# Designing a minibinder against the chaperone YscW

How can a small protein hold on to a surface where greasy side chains sit among charged and polar ones? It must cover the nonpolar patches while repaying every polar group that it takes away from water. That is the problem posed by the strands and short helix at this site on YscW, a type III secretion system chaperone from the Vibrio harveyi group. Every structure and change in binding here comes from computation, with nothing measured.

Target sequence: MLYGWVAFDEYIAPVSTSVDIDVCQVTTERCITVAKQTYQGVQLPVQYSFVIAPIQAGKGEMKIRAVLRSQGEIRASKEEGYIFTQGRVHKDLKLEAYNNN

Starting binder, 86 residues: GVSSDTIGAFILEDGLILRLEKDPNNKNKVRVKIEKAPVKDVDKVVKQMDKFLDELEKYPEIRDLFDRKEVLKELKKEAKEILKNN

In silico complex, binder last:
């Protein structure tokens, strides 16, 4: 199980928010999404959890990525690597503001 | 509200990549897409995915994300379409 909180230091009203959180398997060409959750209309911080089967992990090099949108626009994101293990992996993601001038 | 929209993509034998996505308009329906390699044998692709689903269904949290019969049905449909077009 991979679990934790996705947080952002700035308040954003929940009514038009979405938080996309995905887990991907790192390959030489790209990071292939193996699980994704979308949290709509939520206030941050939001708690997440994924159950990842060993067959989804490939060689075991993984990333977790989170993107916060408000009114369809990306406001913040974070990406972190981790190594797949059977058991519990705790990852809190502190989102970094996206510069979209 | 909270939704889980993607089961993800899987790398199978021969470099075949299967992408499973929940239909945003119907939470009980799964779309299946095949990437990276041509389909040469529909029954082989279906058997590989069937084996993969056996492993995924060991985890109730994953099993509850999809209908196995619907996934295999959509996979067979997609694989036949690819084989038909080369």
């Amino acid at each position: 199980m991979l679990y934790g909180w996705v947080a952002f230091d700035e308040y954003i009203a929940p009514v038009s928010t979405s938080v996309d959180i995905d887990v991907c398997q790192v390959t030489t060409e790209r990071c292939i999404t193996v699980a994704k959750q979308t949290y709509q209309g939520v206030q941050l911080p939001v708690q997440y959890s994924f159950v990842i089967a060993p067959i989804q992990a490939g060689k075991g090099e993984m990333k977790i990525r989170a993107v916060l949108r408000s009114q369809g626009e990306i406001r913040a994101s974070k990406e972190e690597g981790y190594i797949f293990t059977q058991g519990r992996v705790h990852k809190d993601l502190k989102l970094e503001a996206y510069n979209n001038n | 509200g909270v939704s889980s929209d993607t089961i993800g993509a899987f790398i199978l034998e021969d470099g075949l990549i299967l992408r499973l996505e929940k239909d945003p308009n119907n939470k009980n329906k799964v779309r299946v897409k095949i990437e990276k390699a041509p389909v040469k044998d529909v029954d082989k692709v279906v058997k590989q995915m069937d084996k993969f689903l056996d492993e995924l269904e060991k985890y109730p949290e994953i099993r509850d994300l999809f209908d196995r019969k619907e996934v295999l049905k959509e996979l067979k449909k997609e694989a036949k379409e690819i084989l038909k077009n080369n």

Each mutant is built from, and compared with, the best design so far, which we call the parent sequence.

## 1. F10I

F10, in the binder's first strand, rests against target Q56. How is predicted binding affected by F10I? Positively, and this mutant becomes the parent sequence. Isoleucine reaches both target I55 and Q56, and binder D5 gains a backbone hydrogen bond to target K36, though binder Y59 leaves target P54. The smaller, β-branched side chain probably suits the strand and lets it settle closer.

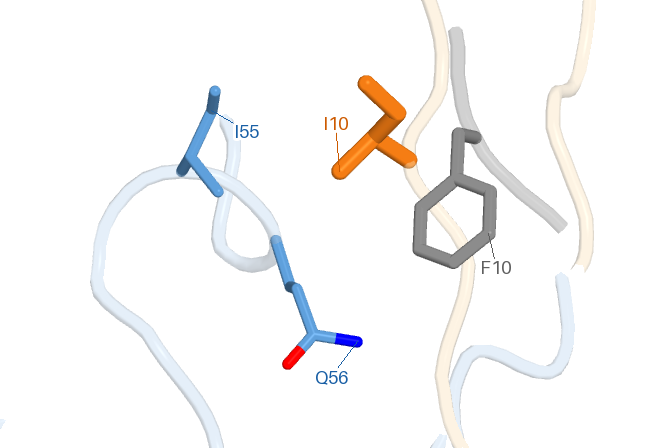
F10I beside target I55 and Q56, with the old side chain gray, the new one orange and target residues blue. Here and below, any dashes link polar atoms that lie close in one sampled model; the text goes by what most predictions agree on, which may be fewer bonds.

## 2. T6S

Binder T6 lies against target A35 and K36, hydrogen-bonding to the latter's backbone. Does T6S leave modelled binding better or worse? Worse. Serine keeps the hydrogen bond and the contact with A35 but no longer packs against K36. Threonine's methyl group likely provides both packing and a preference for strand geometry.

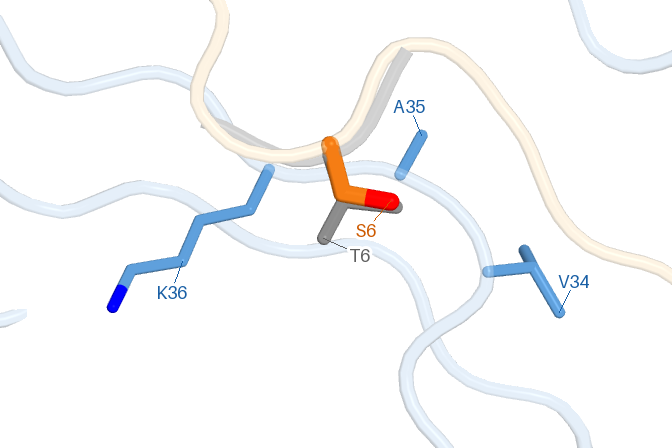
T6S with target V34, A35 and K36.

## 3. G8V/A9F/I11F

In the same strand, G8 grazes target V34 and Q56, A9 hydrogen-bonds to both, and I11 packs against target Q25 and I32. Is G8V/A9F/I11F predicted to be a poorer binder? Yes, a poorer one. V8 meets target T33, but F9 only brushes Q56 and F11 finds no lasting partner. The binder shifts and loses backbone bonds to target T38 and Q40, suggesting too much combined bulk.

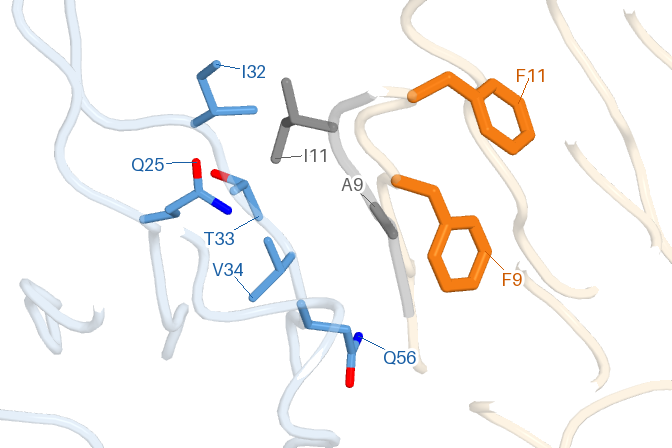
A9F and I11F with target Q25, I32, T33, V34 and Q56.

## 4. E55L

E55, in the binder's first helix, only skims target A53. What does E55L do to predicted binding? It harms it greatly, and no reliable bound arrangement emerges. So faint a contact does not explain the loss; perhaps this position needs a polar side chain facing water.

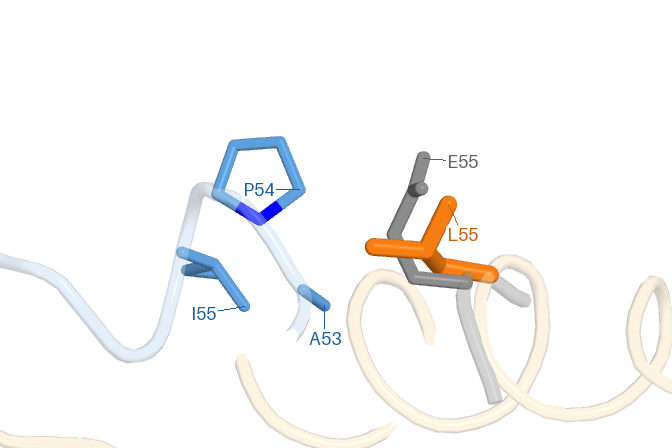
E55L near target A53, P54 and I55.

## 5. A9G

Binder A9 packs against target V34, and its backbone hydrogen-bonds to V34 and target Q56. Is binding expected to be better or worse with A9G? Worse. Glycine retains only the bond to V34, and binder I10 and F52 also let go of Q56. Removing the methyl probably leaves a gap and a floppier strand.

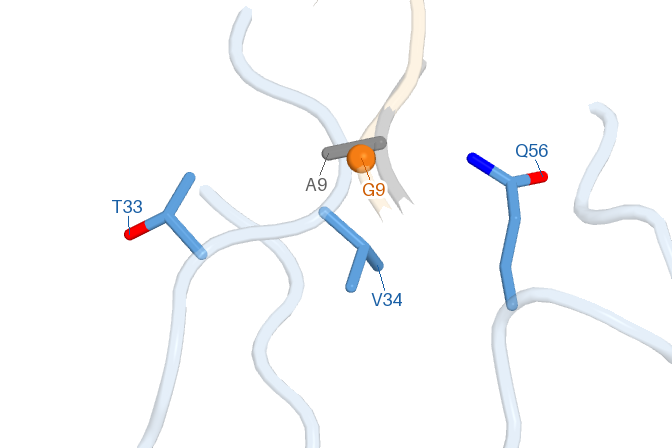
A9G with target T33, V34 and Q56.

## 6. I7F/I11S/K36I

Binder I7 brushes target V34 and A35, binder I11 covers target Q25 and I32, and the binder's loop residue K36 sits near the like charge of target R30. Is I7F/I11S/K36I a poorer binder in the prediction? Yes, far poorer, with no dependable placement on the target. Losing the nonpolar cover over I32 may contribute, but the edits cannot be separated.

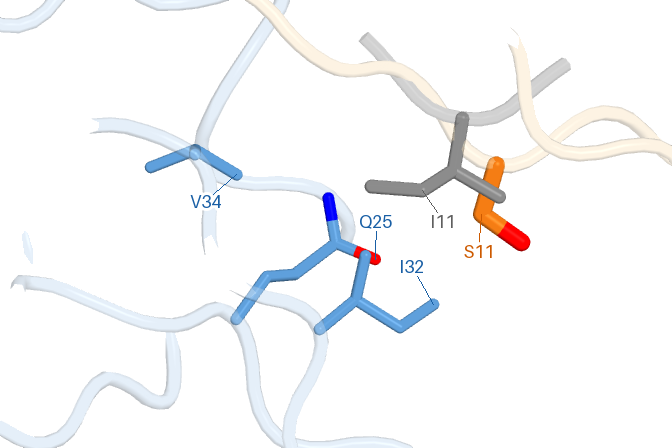
I11S with target Q25, I32 and V34.

## 7. S4H

Binder S4, early in the first strand, makes only glancing contact with target K36 and Q37. How does computed binding respond to S4H? Positively, so this becomes the parent sequence. Histidine packs against Q37, as binder V2 now does too, although binder I10 leaves target Q56. A flat, polar ring plausibly covers glutamine well while remaining comfortable in water.

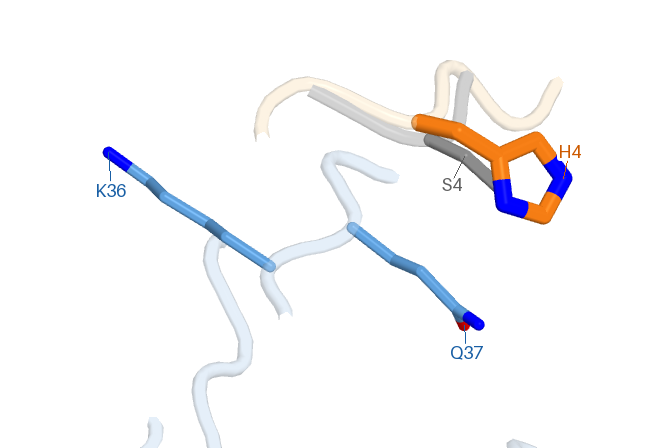
S4H beside target K36 and Q37.

## 8. I7V/K36R/F52I

Binder I7 grazes target V34 and A35, binder K36 lies near target R30, and F52, in the binder's first helix, leans on target I55 and Q56. Does I7V/K36R/F52I make predicted binding better or worse? Much worse. R36 forms a salt bridge with target E29 but remains near R30, and I52 touches only I55. The backbone bond to Q56 passes from binder A9 to V7. The new polar contacts apparently cannot offset lost packing and a disturbed strand.

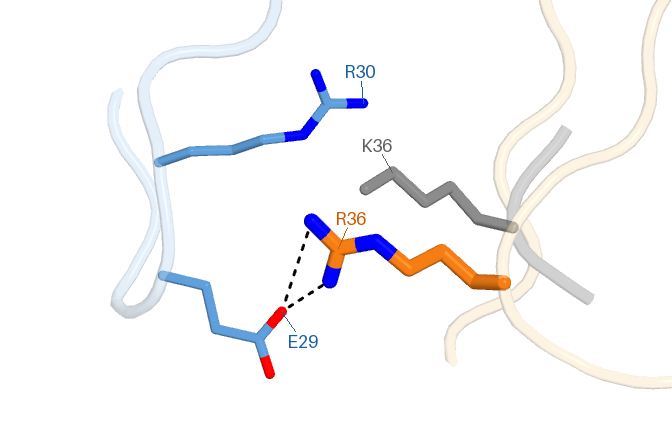
K36R with target E29 and R30.

## 9. D5Y/I7D/L56Y

Binder D5 hydrogen-bonds to target K36 and T38, despite sitting near the like charge of target D20. Binder I7 skims target V34 and A35, and binder L56 skims target Q56. Should we expect D5Y/I7D/L56Y to bind more poorly? Yes, far more poorly, and no credible complex is found. A charge at position 7 or crowding by either tyrosine could be responsible.

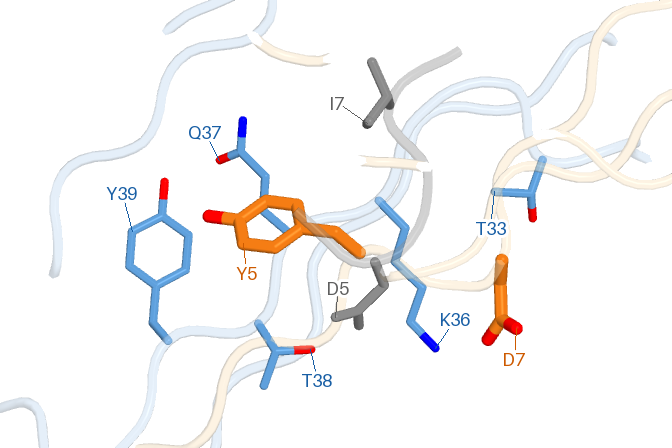
D5Y and I7D laid onto the earlier design's pose, with target T33, K36, Q37, T38 and Y39.

## 10. E61D

E61, in the binder's second helix, rests on target V51. How is modelled binding affected by E61D? Negatively. Aspartate holds no steady contact, while binder E55 and Y59 lose target I55 and A53, respectively. Since the charge is unchanged, glutamate's extra methylene probably matters, for reach or for helix stability.

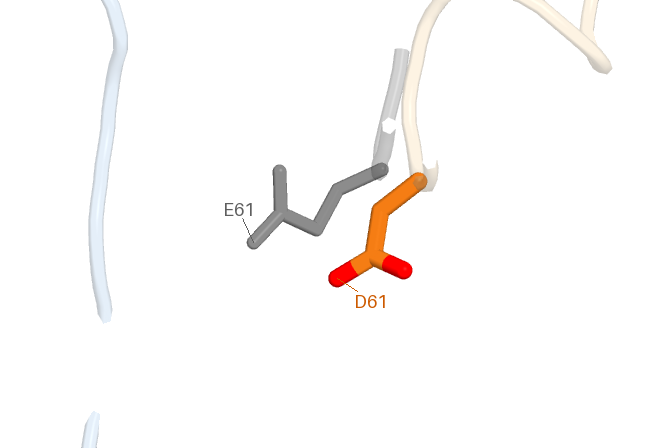
E61D, with the old binder laid onto the new pose and no target residue close enough to draw.

## 11. T6E

Binder T6 still packs against target A35 and K36 and bonds to the K36 backbone. Is T6E predicted to bind better or worse? Far worse. Glutamate keeps all those contacts, so they do not explain the drop, though binder E55 and Y59 lose target I55 and A53. Like serine, glutamate lacks threonine's β-branch, and its charge may be costly to shield from water.

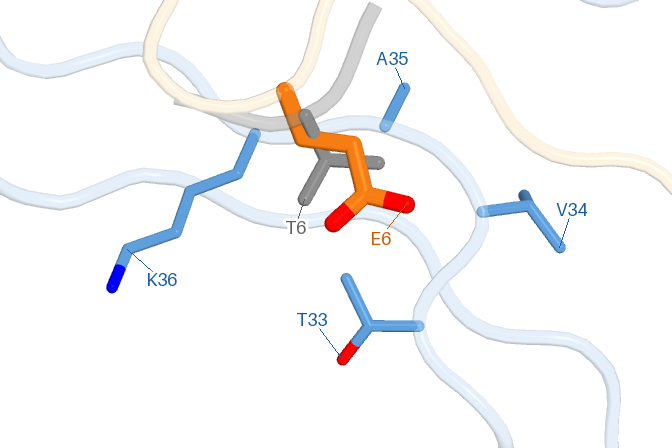
T6E with target T33, V34, A35 and K36.

## 12. A9Q/F52A/I62W

Binder A9 bonds to target V34 and Q56, binder F52 covers target I55 and Q56, and I62, in the binder's second helix, touches target V51. Is A9Q/F52A/I62W a poorer binder by prediction? Yes, by a wide margin, and it finds no trustworthy position. Enlarging two side chains while stripping a third may spoil the fit in several places.

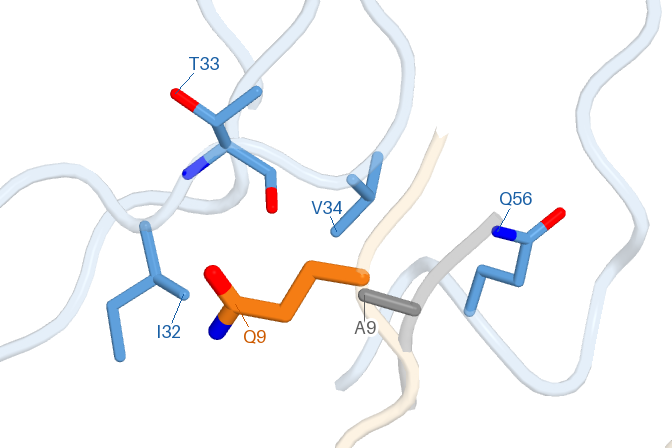
A9Q laid onto the earlier design's pose, with target I32, T33, V34 and Q56.

## 13. A9P

Binder A9 pairs with target V34 backbone to backbone and also bonds to target Q56. What happens to predicted binding with A9P? It falls sharply. The binder sits differently, with proline merely grazing target A35 and K36. Proline has no backbone NH to donate and bends strands, which likely breaks the pairing.

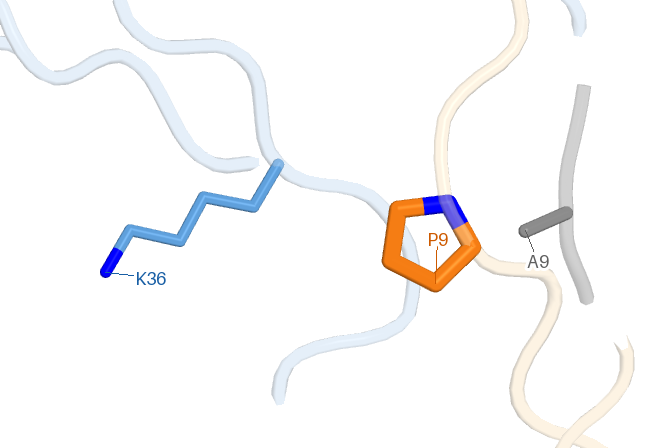
A9P near target K36, with the old binder laid onto the new pose.

## 14. A9T

The methyl of binder A9 lies against target V34, beside its backbone bonds to V34 and target Q56. Does A9T leave computed binding better or worse? Far worse. Threonine keeps these contacts and adds hydrogen bonds to the backbone of target T33 and V34, yet binder I11, E55 and Y59 each lose a contact. With glycine also predicted to be weaker, the space seems sized for one methyl.

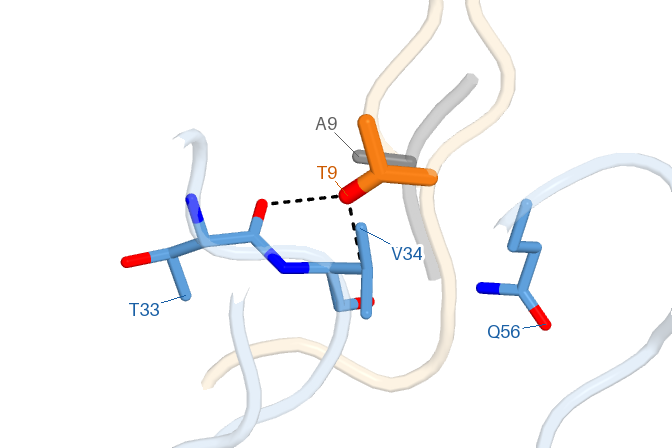
A9T with target T33, V34 and Q56.

## 15. Y59R

Y59, in a binder loop, spreads across target V51 and A53. Is Y59R expected to be a poorer binder? Yes, it is poorer. Arginine touches only V51, and binder E55 loses target I55. A broad ring probably covers this nonpolar patch better than a flexible, charged chain.

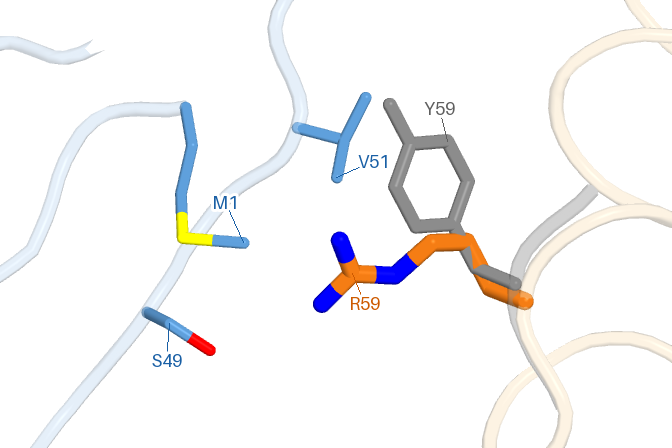
Y59R with target M1, S49 and V51, the old binder laid onto the new pose.

## 16. G8E/I11K/K36Y

Binder G8 brushes target V34 and Q56, binder I11 rests on target Q25 and I32, and binder K36 neighbors target R30. How is predicted binding affected by G8E/I11K/K36Y? Very negatively. E8 hydrogen-bonds to Q56, but K11 only skims target Q25, T27 and I32, and Y36 has no stable partner. The strand's tip also loses target Q37 and Q40. Two new charges may sit badly in the paired strand, though no edit is tested alone.

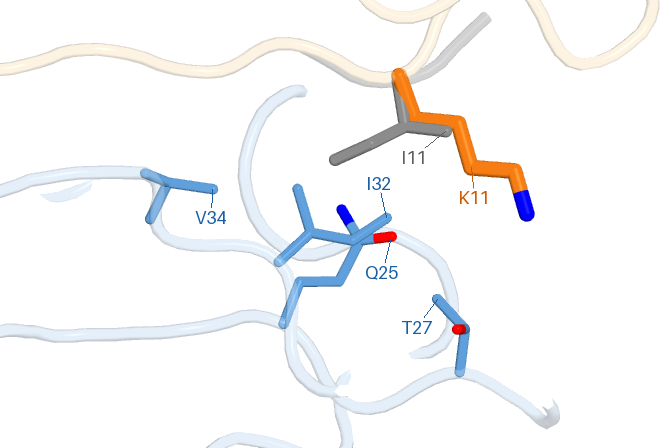
I11K with target Q25, T27, I32 and V34.

## 17. G8A/I11L/L83K

Binder G8 lightly touches target V34 and Q56, binder I11 packs against target Q25 and I32, and L83, in the binder's third helix, has no steady target contact. Is modelled binding better or worse with G8A/I11L/L83K? Better, and all three edits enter the parent sequence. A8 still only grazes its neighbors, L11 keeps I32 but not Q25, and K83 stays clear of the target. Binder Y59 regains target P54. These contacts explain little; alanine may stiffen the strand, but no single edit can take the credit.

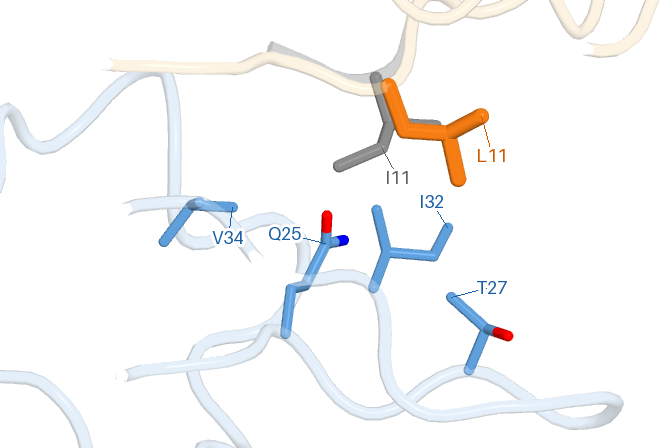
I11L with target Q25, T27, I32 and V34.

## 18. S3T

Binder S3 pairs with the backbone of target T38. Is S3T predicted to be a poorer binder? No, an equivalent one, so the parent sequence keeps serine. Threonine makes the same backbone bond, which presumably has little use for an extra methyl.

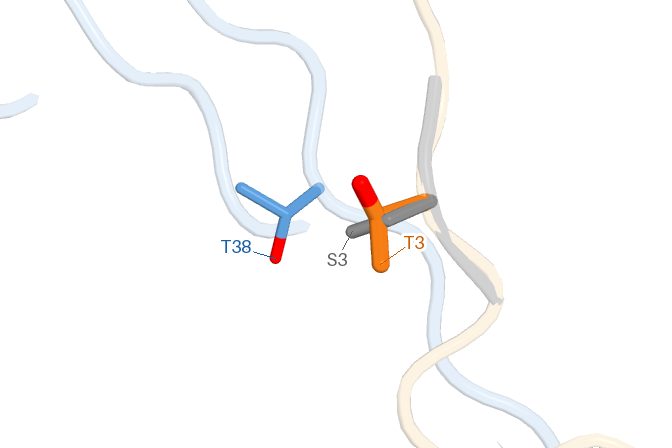
S3T beside target T38.

## 19. T6V/A8F/A9M

Binder T6 sits on target A35 and K36, binder A8 grazes target V34 and Q56, and binder A9 bonds to both of the latter. What does T6V/A8F/A9M do to expected binding? It weakens it severely, leaving no convincing bound structure. Large side chains at 8 and 9 probably hold the strands apart, so valine at 6 cannot be judged separately.

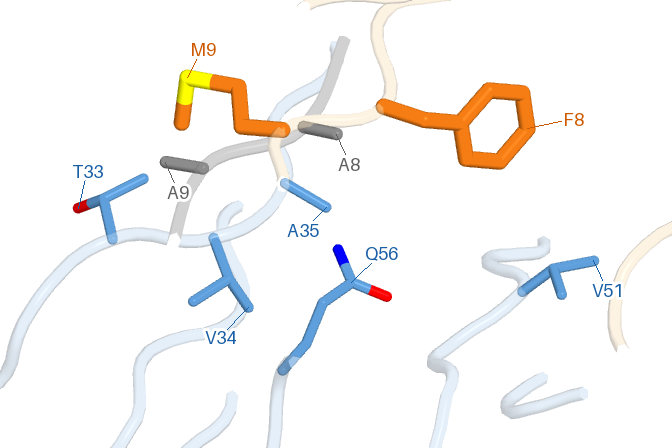
A9M and A8F with target T33, V34, A35, V51 and Q56.

## What this target wants

The best design is mutant 17, carrying S4H/G8A/F10I/I11L/L83K. It is predicted to bind far better than the starting binder, with a confidently modelled interface.

Final sequence: GVSHDTIAAILLEDGLILRLEKDPNNKNKVRVKIEKAPVKDVDKVVKQMDKFLDELEKYPEIRDLFDRKEVLKELKKEAKEIKKNN

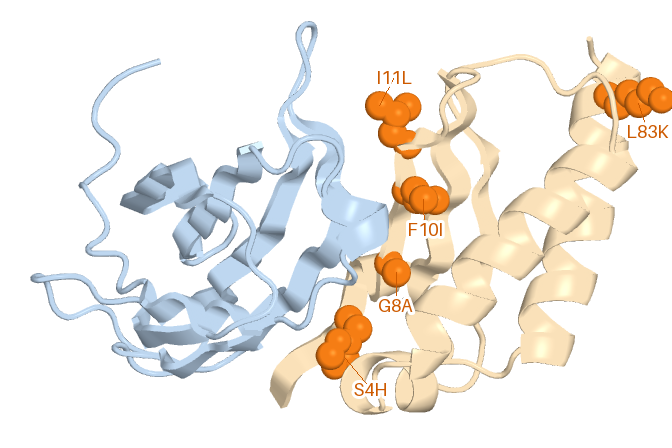
The final complex, with the target pale blue, the binder pale orange and side chains that differ from the start as orange spheres.

The predictions favor a binder strand that pairs with the target's backbone, joining binder G1 to target Q40, S3 to T38, D5 and T6 to K36, and A9 to V34. Along that binder strand, they prefer alanine at 9, threonine at 6, histidine at 4 against target Q37, and isoleucine at 10 against target I55. Position 3 accepts serine or threonine. The best designs also keep position 8 small and position 11 aliphatic, over target I32, although these two were only ever changed alongside others.

A second surface covers the target's nonpolar patch, with binder F52 and E55 on target I55, binder Y59 across target V51, A53 and P54, and binder E61 and I62 on target V51. Here the predictions favor keeping the ring at 59 and the glutamates at 55 and 61.

They argue against proline, glycine or added bulk at binder position 9, a charge at 6, and crowding the middle of the strand. Extra hydrogen bonds or salt bridges appear to be a poor trade when they cost close packing.